# Designing a nanobody against a mycobacterial Ig-like domain

The target was an Ig-like domain-containing protein from Mycobacteriales: MRSLTKLAGAAFVGITAATMSIVGAGTASAVDYPAPVPVDPAAFLQGDVAYFSTGAANCSITPAGVVGCDLPGGEYLTQIPFAPVVYDVAIDVPWFPAHPTFGIGGPRGRAGSTPLGGSLSYGGATCYIGFKGSLNCSSMGHSFTVWTPYMTLS

The starting nanobody, numbered sequentially like the target, was: QVQLQESGGGLVQTGGSLRLSCKASGRTFDIYAMAWSRQAPGKQREFVASIFLSPGFTYYSGSVKGRFTVSRDNAKETVYLQMNDLKPEDSAVYYCAALTALSSRPWPDTIVYWGRGTQVTVSS

Predicted structure:
């Protein structure tokens, strides 16, 4: 029932290769969000782990597609009664939704890492900056969205 | 090592209720979350509900939200799943899981411990 197929993977196909044909008609109307431009994961690697930062998050992606972010300003989880504030999030096992880890195991990112300016795909995970600067990550059939001061999980 | 023991499954009629229990033993202080999953014949194991042990908040799959409640004993070693308004689609083996994290560079490895499961059968 979601009208959101625009974001379910196929909708994020980059426009870069075909954008000349889109300049006229397929620039996907100003109200549609174009797919984020793919970025080269090599620019983010420290060893075999990709690290990136946003205004709200310091994140990592492993070669196995484990995604983790530190959220130093905190994010409200409106899906939970009383909207608790959490300071981290991970996608780490395929049968369990995105979830906070409450600092257990240590930091998930490195402050001051390369800023994320497009769509980063690595290890089977994808993170990108979307609507109004939101951070959107998916992996293993799970996802989270950070749109400060809120986060949603699935 | 963590050992998990589920109990409380059984046969119940549509609209009925059951309460599942999961007792954890062993090295339990490393557990940061306990979860319930379920698996029906021919289907993949699916997430049902979880409780994060500090600060104790809960999270539910959409298919059970509003009908199921996960809670924890103050002793911190037993987690419950109260299942209300049961439907035939809820019939499955229910598994308790404990999520732990081990520090490793550069991030923790997540280790999941599973119970043996308890059968829930909801008849029409």
């Amino acid at each position: 029932m979601r009208s959101l197929t625009k974001l379910a993977g196929a909708a994020f196909v980059g426009i870069t290769a075909a954008t000349m044909s889109i300049v006229g008609a397929g620039t996907a109307s100003a109200v549609d969000y174009p797919a984020p431009v793919p970025v080269d994961p090599a620019a983010f690697l420290q060893g075999d782990v990709a690290y990136f930062s946003t205004g709200a998050a310091n994140c990592s992606i492993t070669p196995a597609g484990v995604v983790g972010c530190d959220l130093p300003g905190g994010e409200y989880l409106t899906q939970i009664p009383f909207a608790p504030v959490v300071y981290d999030v991970a996608i780490d096992v395929p049968w369990f939704p995105a979830h906070p880890t409450f600092g257990i195991g240590g930091p998930r990112g490195r402050a001051g890492s390369t800023p994320l300016g497009g769509s980063l795909s690595y290890g089977g995970a994808t993170c990108y900056i979307g609507f109004k600067g939101s951070l959107n990550c998916s992996s293993m059939g799970h996802s989270f969205t950070v749109w400060t001061p809120y986060m949603t999980l699935s | 090592q963590v050992q998990l023991q589920e109990s409380g499954g059984g046969l119940v009629q549509t609209g009925g209720s059951l309460r599942l229990s999961c007792k954890a033993s062993g090295r339990t202080f490393d557990i940061y979350a306990m979860a319930w999953s379920r698996q029906a014949p021919g289907k993949q194991r699916e997430f049902v509900a979880s409780i994060f042990l500090s600060p104790g908040f809960t999270y539910y799959s959409g298919s059970v939200k509003g009908r199921f409640t996960v809670s924890r004993d103050n002793a911190k070693e037993t987690v419950y799943l109260q299942m209300n308004d049961l439907k035939p689609e809820d019939s499955a083996v229910y598994y308790c899981a404990a999520l732990t994290a081990l520090s490793s560079r550069p991030w923790p490895d997540t280790i999941v411990y599973w119970g043996r499961g308890t059968q829930v059968t909801v008849s029409s």

All structures and binding effects here came from computer predictions, not laboratory measurements.

## 1. D109E

The first mutation, D109E, lengthened an acidic residue in the binder's CDR3 that had no steady target contact. The mutant was predicted to stick better than the starting nanobody and became the baseline. E109 made no steady contact either, and binder F57 lost target P100, so the contacts did not explain the gain.

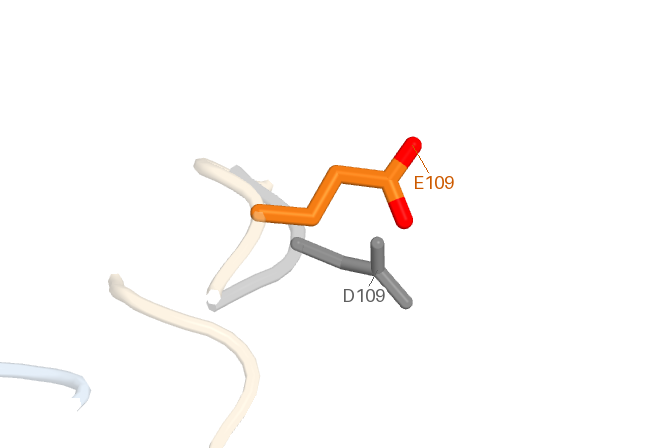
D109E, with the old side chain in gray and the new one in orange; target residues, blue in these close-ups, are too distant to appear here. In every panel, a dashed line is a polar contact in that particular model; the discussion ignores those that don't recur across predictions.

## 2. L99N

L99N replaced a CDR3 leucine that rested against target W95 and F96. The predicted verdict was much weaker binding. The model could not place the binder confidently, probably because a polar amide suited those aromatic rings poorly.

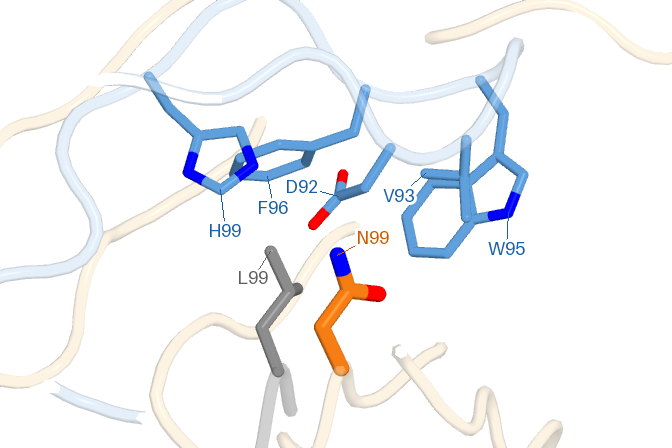
L99N with target D92, V93, W95, F96 and H99.

## 3. Y32V, S50L and T58V

This design combined Y32V in CDR1 with S50L and T58V in CDR2. Y32 had touched target H99, T101 and I104, S50 had sat against F96, and T58 had grazed I80. Introducing all three sharply decreased predicted affinity. No reliable pose emerged. Losing the ring at 32 or crowding position 50 could have been responsible, but the effects could not be separated.

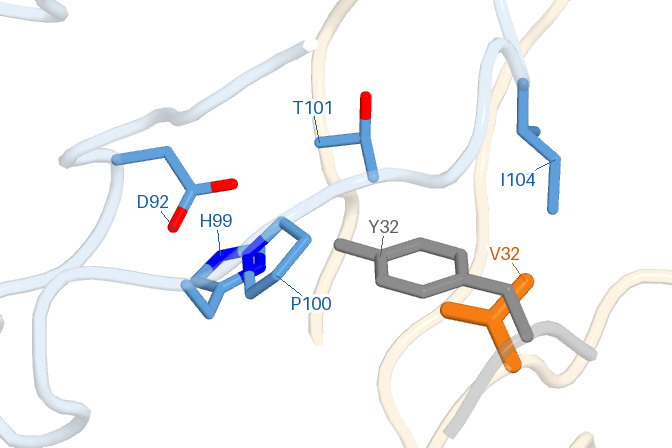
Y32V with target D92, H99, P100, T101 and I104.

## 4. L99D

L99D put an acid in place of the leucine beside target W95 and F96. The outcome was a large loss of predicted binding, again without a dependable pose. Aspartate and asparagine are close to leucine in size, suggesting that its hydrophobic character was what mattered.

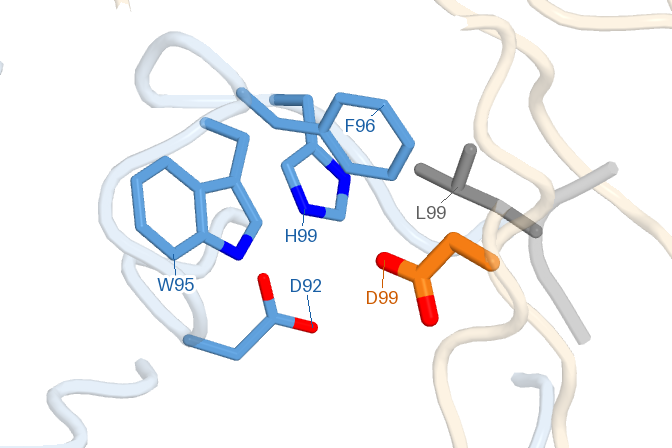
L99D with target D92, W95, F96 and H99.

## 5. Y32F

Y32F removed the hydroxyl from the CDR1 ring lying against target H99, T101 and I104. This binder was predicted to hold on better and became the baseline. F32 kept those contacts, although binder F57 lost target V86. The ring apparently did the useful work, and dropping the hydroxyl may have made it easier to bury.

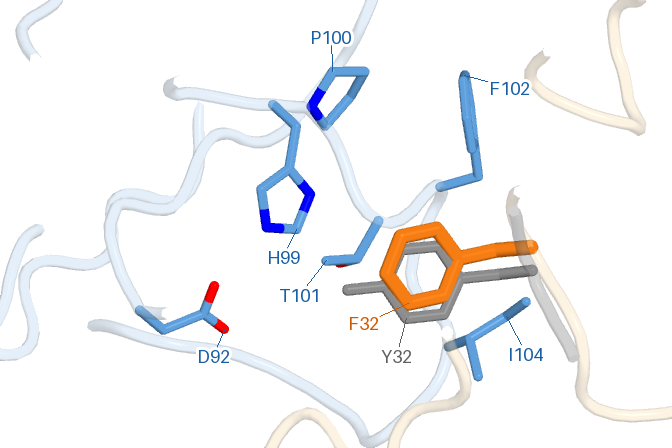
Y32F with target D92, H99, P100, T101, F102 and I104.

## 6. P55G and W107P

P55G removed a CDR2 proline touching target F102, while W107P replaced a CDR3 tryptophan touching target T62. Predicted binding improved, and both were carried forward. G55 only brushed F102, but neighboring binder S54 now reached it. The binder's new P107 met target V49, S60 and T62. A more flexible CDR2, a better-seated CDR3, or both could have helped.

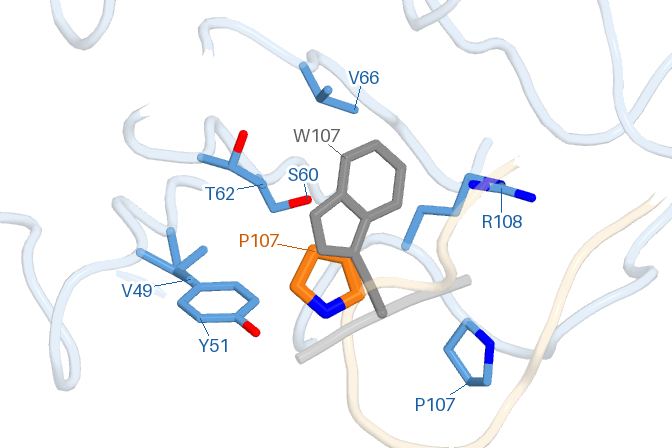
W107P with target V49, Y51, S60, T62, V66, P107 and R108.

## 7. P108A

P108A changed a CDR3 proline that lay along the target loop from G105 to R108. Introducing alanine decreased computed affinity. A108 kept G105 and formed a backbone hydrogen bond to R108, while binder V112 gained target W95. These evidently did not make up for proline's broader contact or its stiffening of the loop.

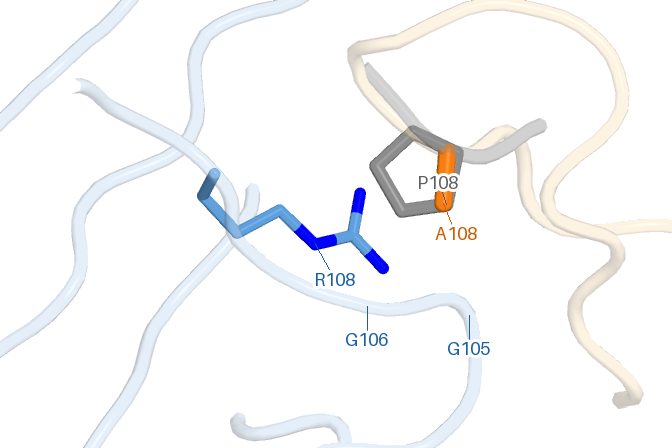
P108A with target G105, G106 and R108, the old binder laid onto the new pose.

## 8. A101P, L102D and S103P

A101P, L102D and S103P rewrote a stretch of CDR3. A101 had touched target I104, S103 had touched G105, and L102 had skimmed G105. The predicted outcome was no real change, so the baseline stayed. P101 met I104 and G105, P103 kept G105, and D102 had no steady partner. Binder P107 and P108 shifted toward target R108. The stretch seemed tolerant, though opposing effects might have canceled.

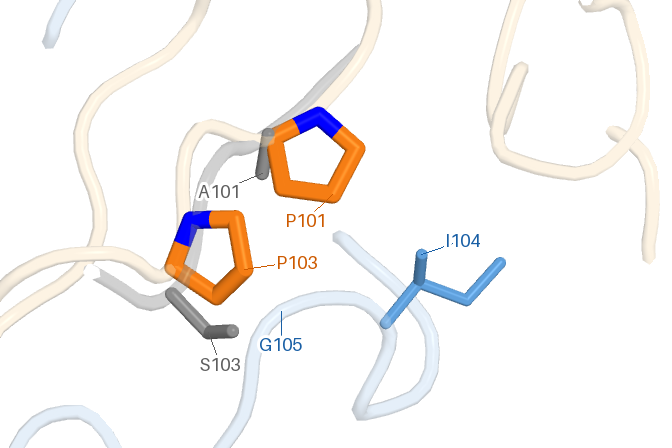
A101P and S103P with target I104 and G105, the old binder laid onto the new pose.

## 9. G55P

G55P restored proline where the CDR2 glycine had only light contact with target F102. The resulting binder was predicted to stick less well than the baseline. P55 pressed against F102, but binder S54 lost it. This reversal showed that glycine was useful in its own right, perhaps by letting its neighbor approach the ring.

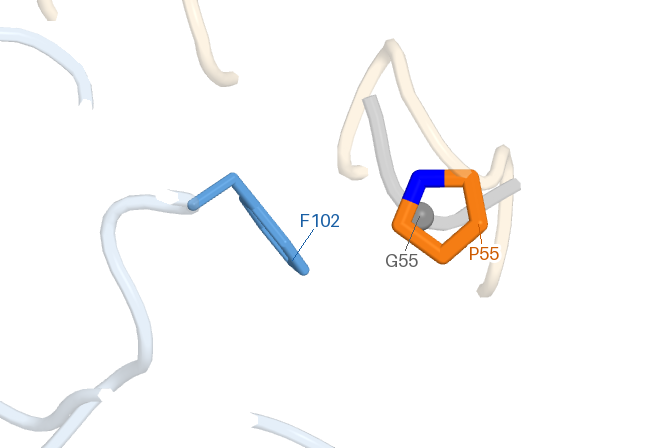
G55P with target F102.

## 10. P107W and V112T

P107W and V112T changed CDR3 residues that had touched target V49, S60 and T62, and target V93, respectively. The computed verdict was weaker binding. W107 kept T62 and reached V66, V67, G68 and R108, while T112 hydrogen-bonded to W95. However, binder F32 lost target T101, and binder P108 lost target G106 and P107. The new contacts may have displaced better ones, though neither mutation could be blamed individually.

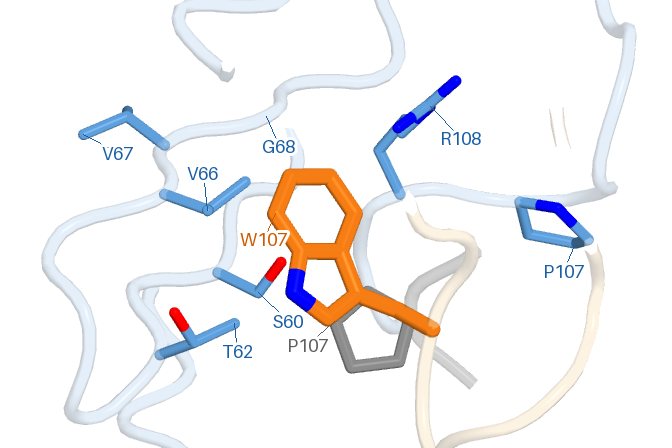
P107W with target S60, T62, V66, V67, G68, P107 and R108.

## 11. F29S, I31V and S54R

This design joined F29S and I31V in CDR1 with S54R in CDR2. F29 had no steady partner, I31 had grazed target I104, and S54 had touched F102. Together the mutations increased predicted affinity, making this the baseline. S29 and V31 had no steady contacts, while R54 spanned F102 and I104. Binder L99 lost target W95, and binder P108 lost target P107. Arginine's long chain plausibly covered more hydrophobic surface, but its contribution was not isolated.

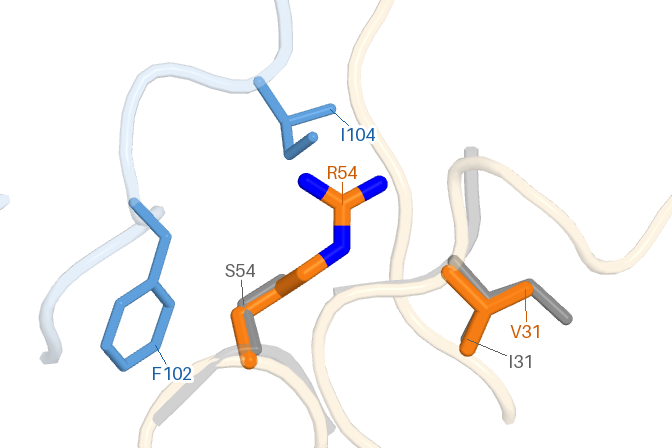
S54R and I31V with target F102 and I104.

## 12. S50Y and A101W

S50Y and A101W placed large rings where small binder residues had met target F96 and I104, respectively. The outcome was a steep drop in predicted binding. Y50 added target H99 and W101 added G105, but binder framework residues S37 and F47 lost W95, and F32 lost T101. The extra bulk may have kept the binder from seating properly.

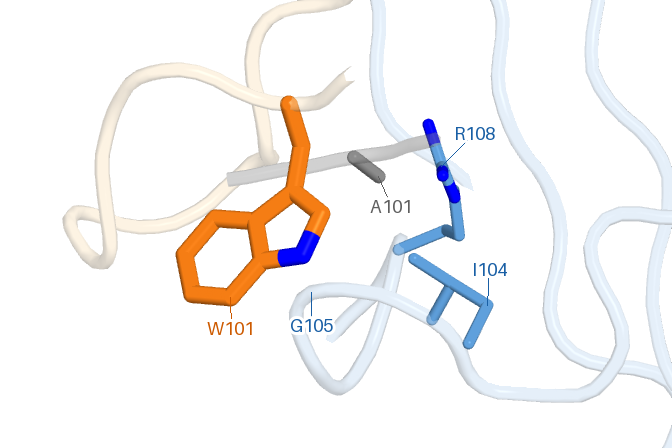
A101W with target I104, G105 and R108.

## 13. G55E

G55E added an acidic side chain to the CDR2 position that brushed target F102. This binder was expected to stick less well than the baseline. E55 contacted F102, but binder R54 lost both F102 and I104, and R45 lost W95. A new backbone hydrogen bond from binder A101 to target G105 apparently did not compensate. As with proline, a side chain at 55 seemed to displace its neighbor.

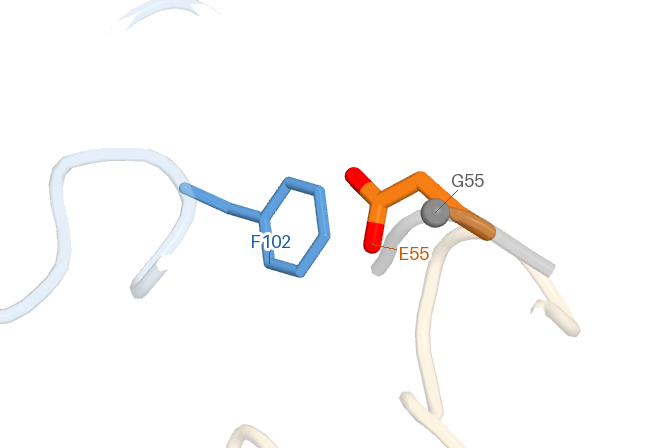
G55E with target F102.

## 14. S50H

S50H enlarged the CDR2 serine beside target F96. Predicted binding worsened greatly. H50 still touched F96 and binder V112 gained target W95, but framework residues S37, R45 and F47 all lost W95. This single mutation suggested that position 50 had little spare room, consistent with the designs carrying leucine or tyrosine there.

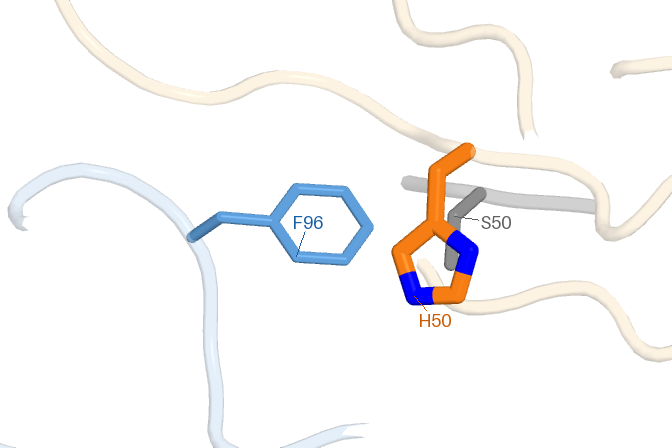
S50H with target F96.

## 15. P107L

P107L replaced the CDR3 proline against target V49, S60 and T62. Introducing leucine left predicted affinity about the same, and it was not kept. L107 retained V49 and S60 and traded T62 for R108, while binder P108 regained target P107. Either modest hydrophobic side chain appeared to fit.

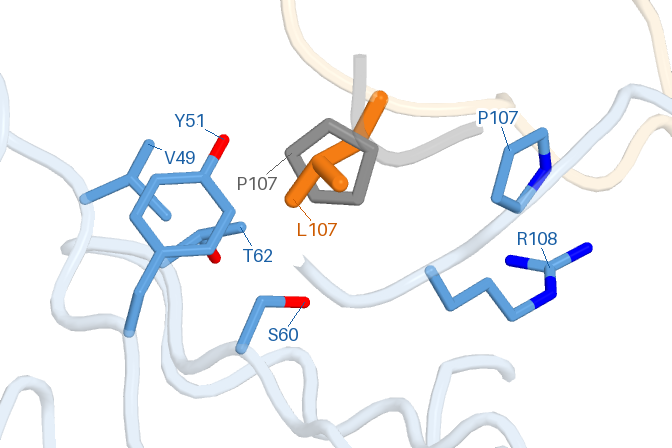
P107L with target V49, Y51, S60, T62, P107 and R108.

## 16. R105F

R105F changed a CDR3 arginine with no steady target contact. The outcome was no real change in modelled binding, so the baseline stood. F105 found no steady partner either, suggesting that this side chain mattered little, although binder S103 lost target G105 and binder P108 lost target G106.

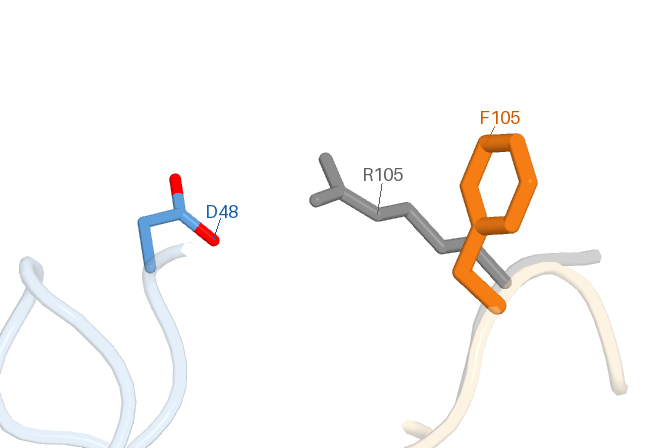
R105F with target D48.

## What the predictions favored

Design 11 was the best overall, with a confidently modelled interface and far better predicted binding than the start. It carried F29S, I31V, Y32F, S54R, P55G, W107P and D109E.

Its sequence was: QVQLQESGGGLVQTGGSLRLSCKASGRTSDVFAMAWSRQAPGKQREFVASIFLRGGFTYYSGSVKGRFTVSRDNAKETVYLQMNDLKPEDSAVYYCAALTALSSRPPPETIVYWGRGTQVTVSS

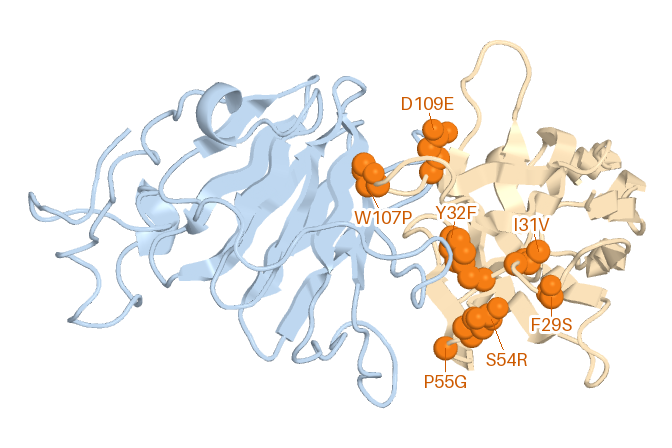
The final complex, with the target in pale blue, the binder in pale orange and the mutated side chains as orange spheres.

The predictions favored a close fit around target W95 and F96. Binder A35, S37, R45, F47, A97 and W114 surrounded W95, while a small serine at 50 and a hydrophobic leucine at 99 suited F96.

Aromatic residues covered the adjoining surface. Phenylalanine was preferred at binder position 32, against target H99, T101, F102 and I104. Binder F52, F57 and Y59, never mutated, extended the interface across target P100, L77 and I80, with Y59 hydrogen-bonding to the L153 backbone. Near target F102, the models favored glycine at 55 and accommodated a long arginine at 54.

In CDR3, they favored proline or leucine at 107 against target V49 and S60, proline at 108 along the target's G105 loop, and, for unclear reasons, glutamate at 109. Binder T110 supplied a hydrogen bond to target D92.

The predictions argued against bulk at binder position 50, polar residues at 99, proline or glutamate at 55, and alanine at 108, and against gaining new contacts at the expense of the framework's hold on target W95.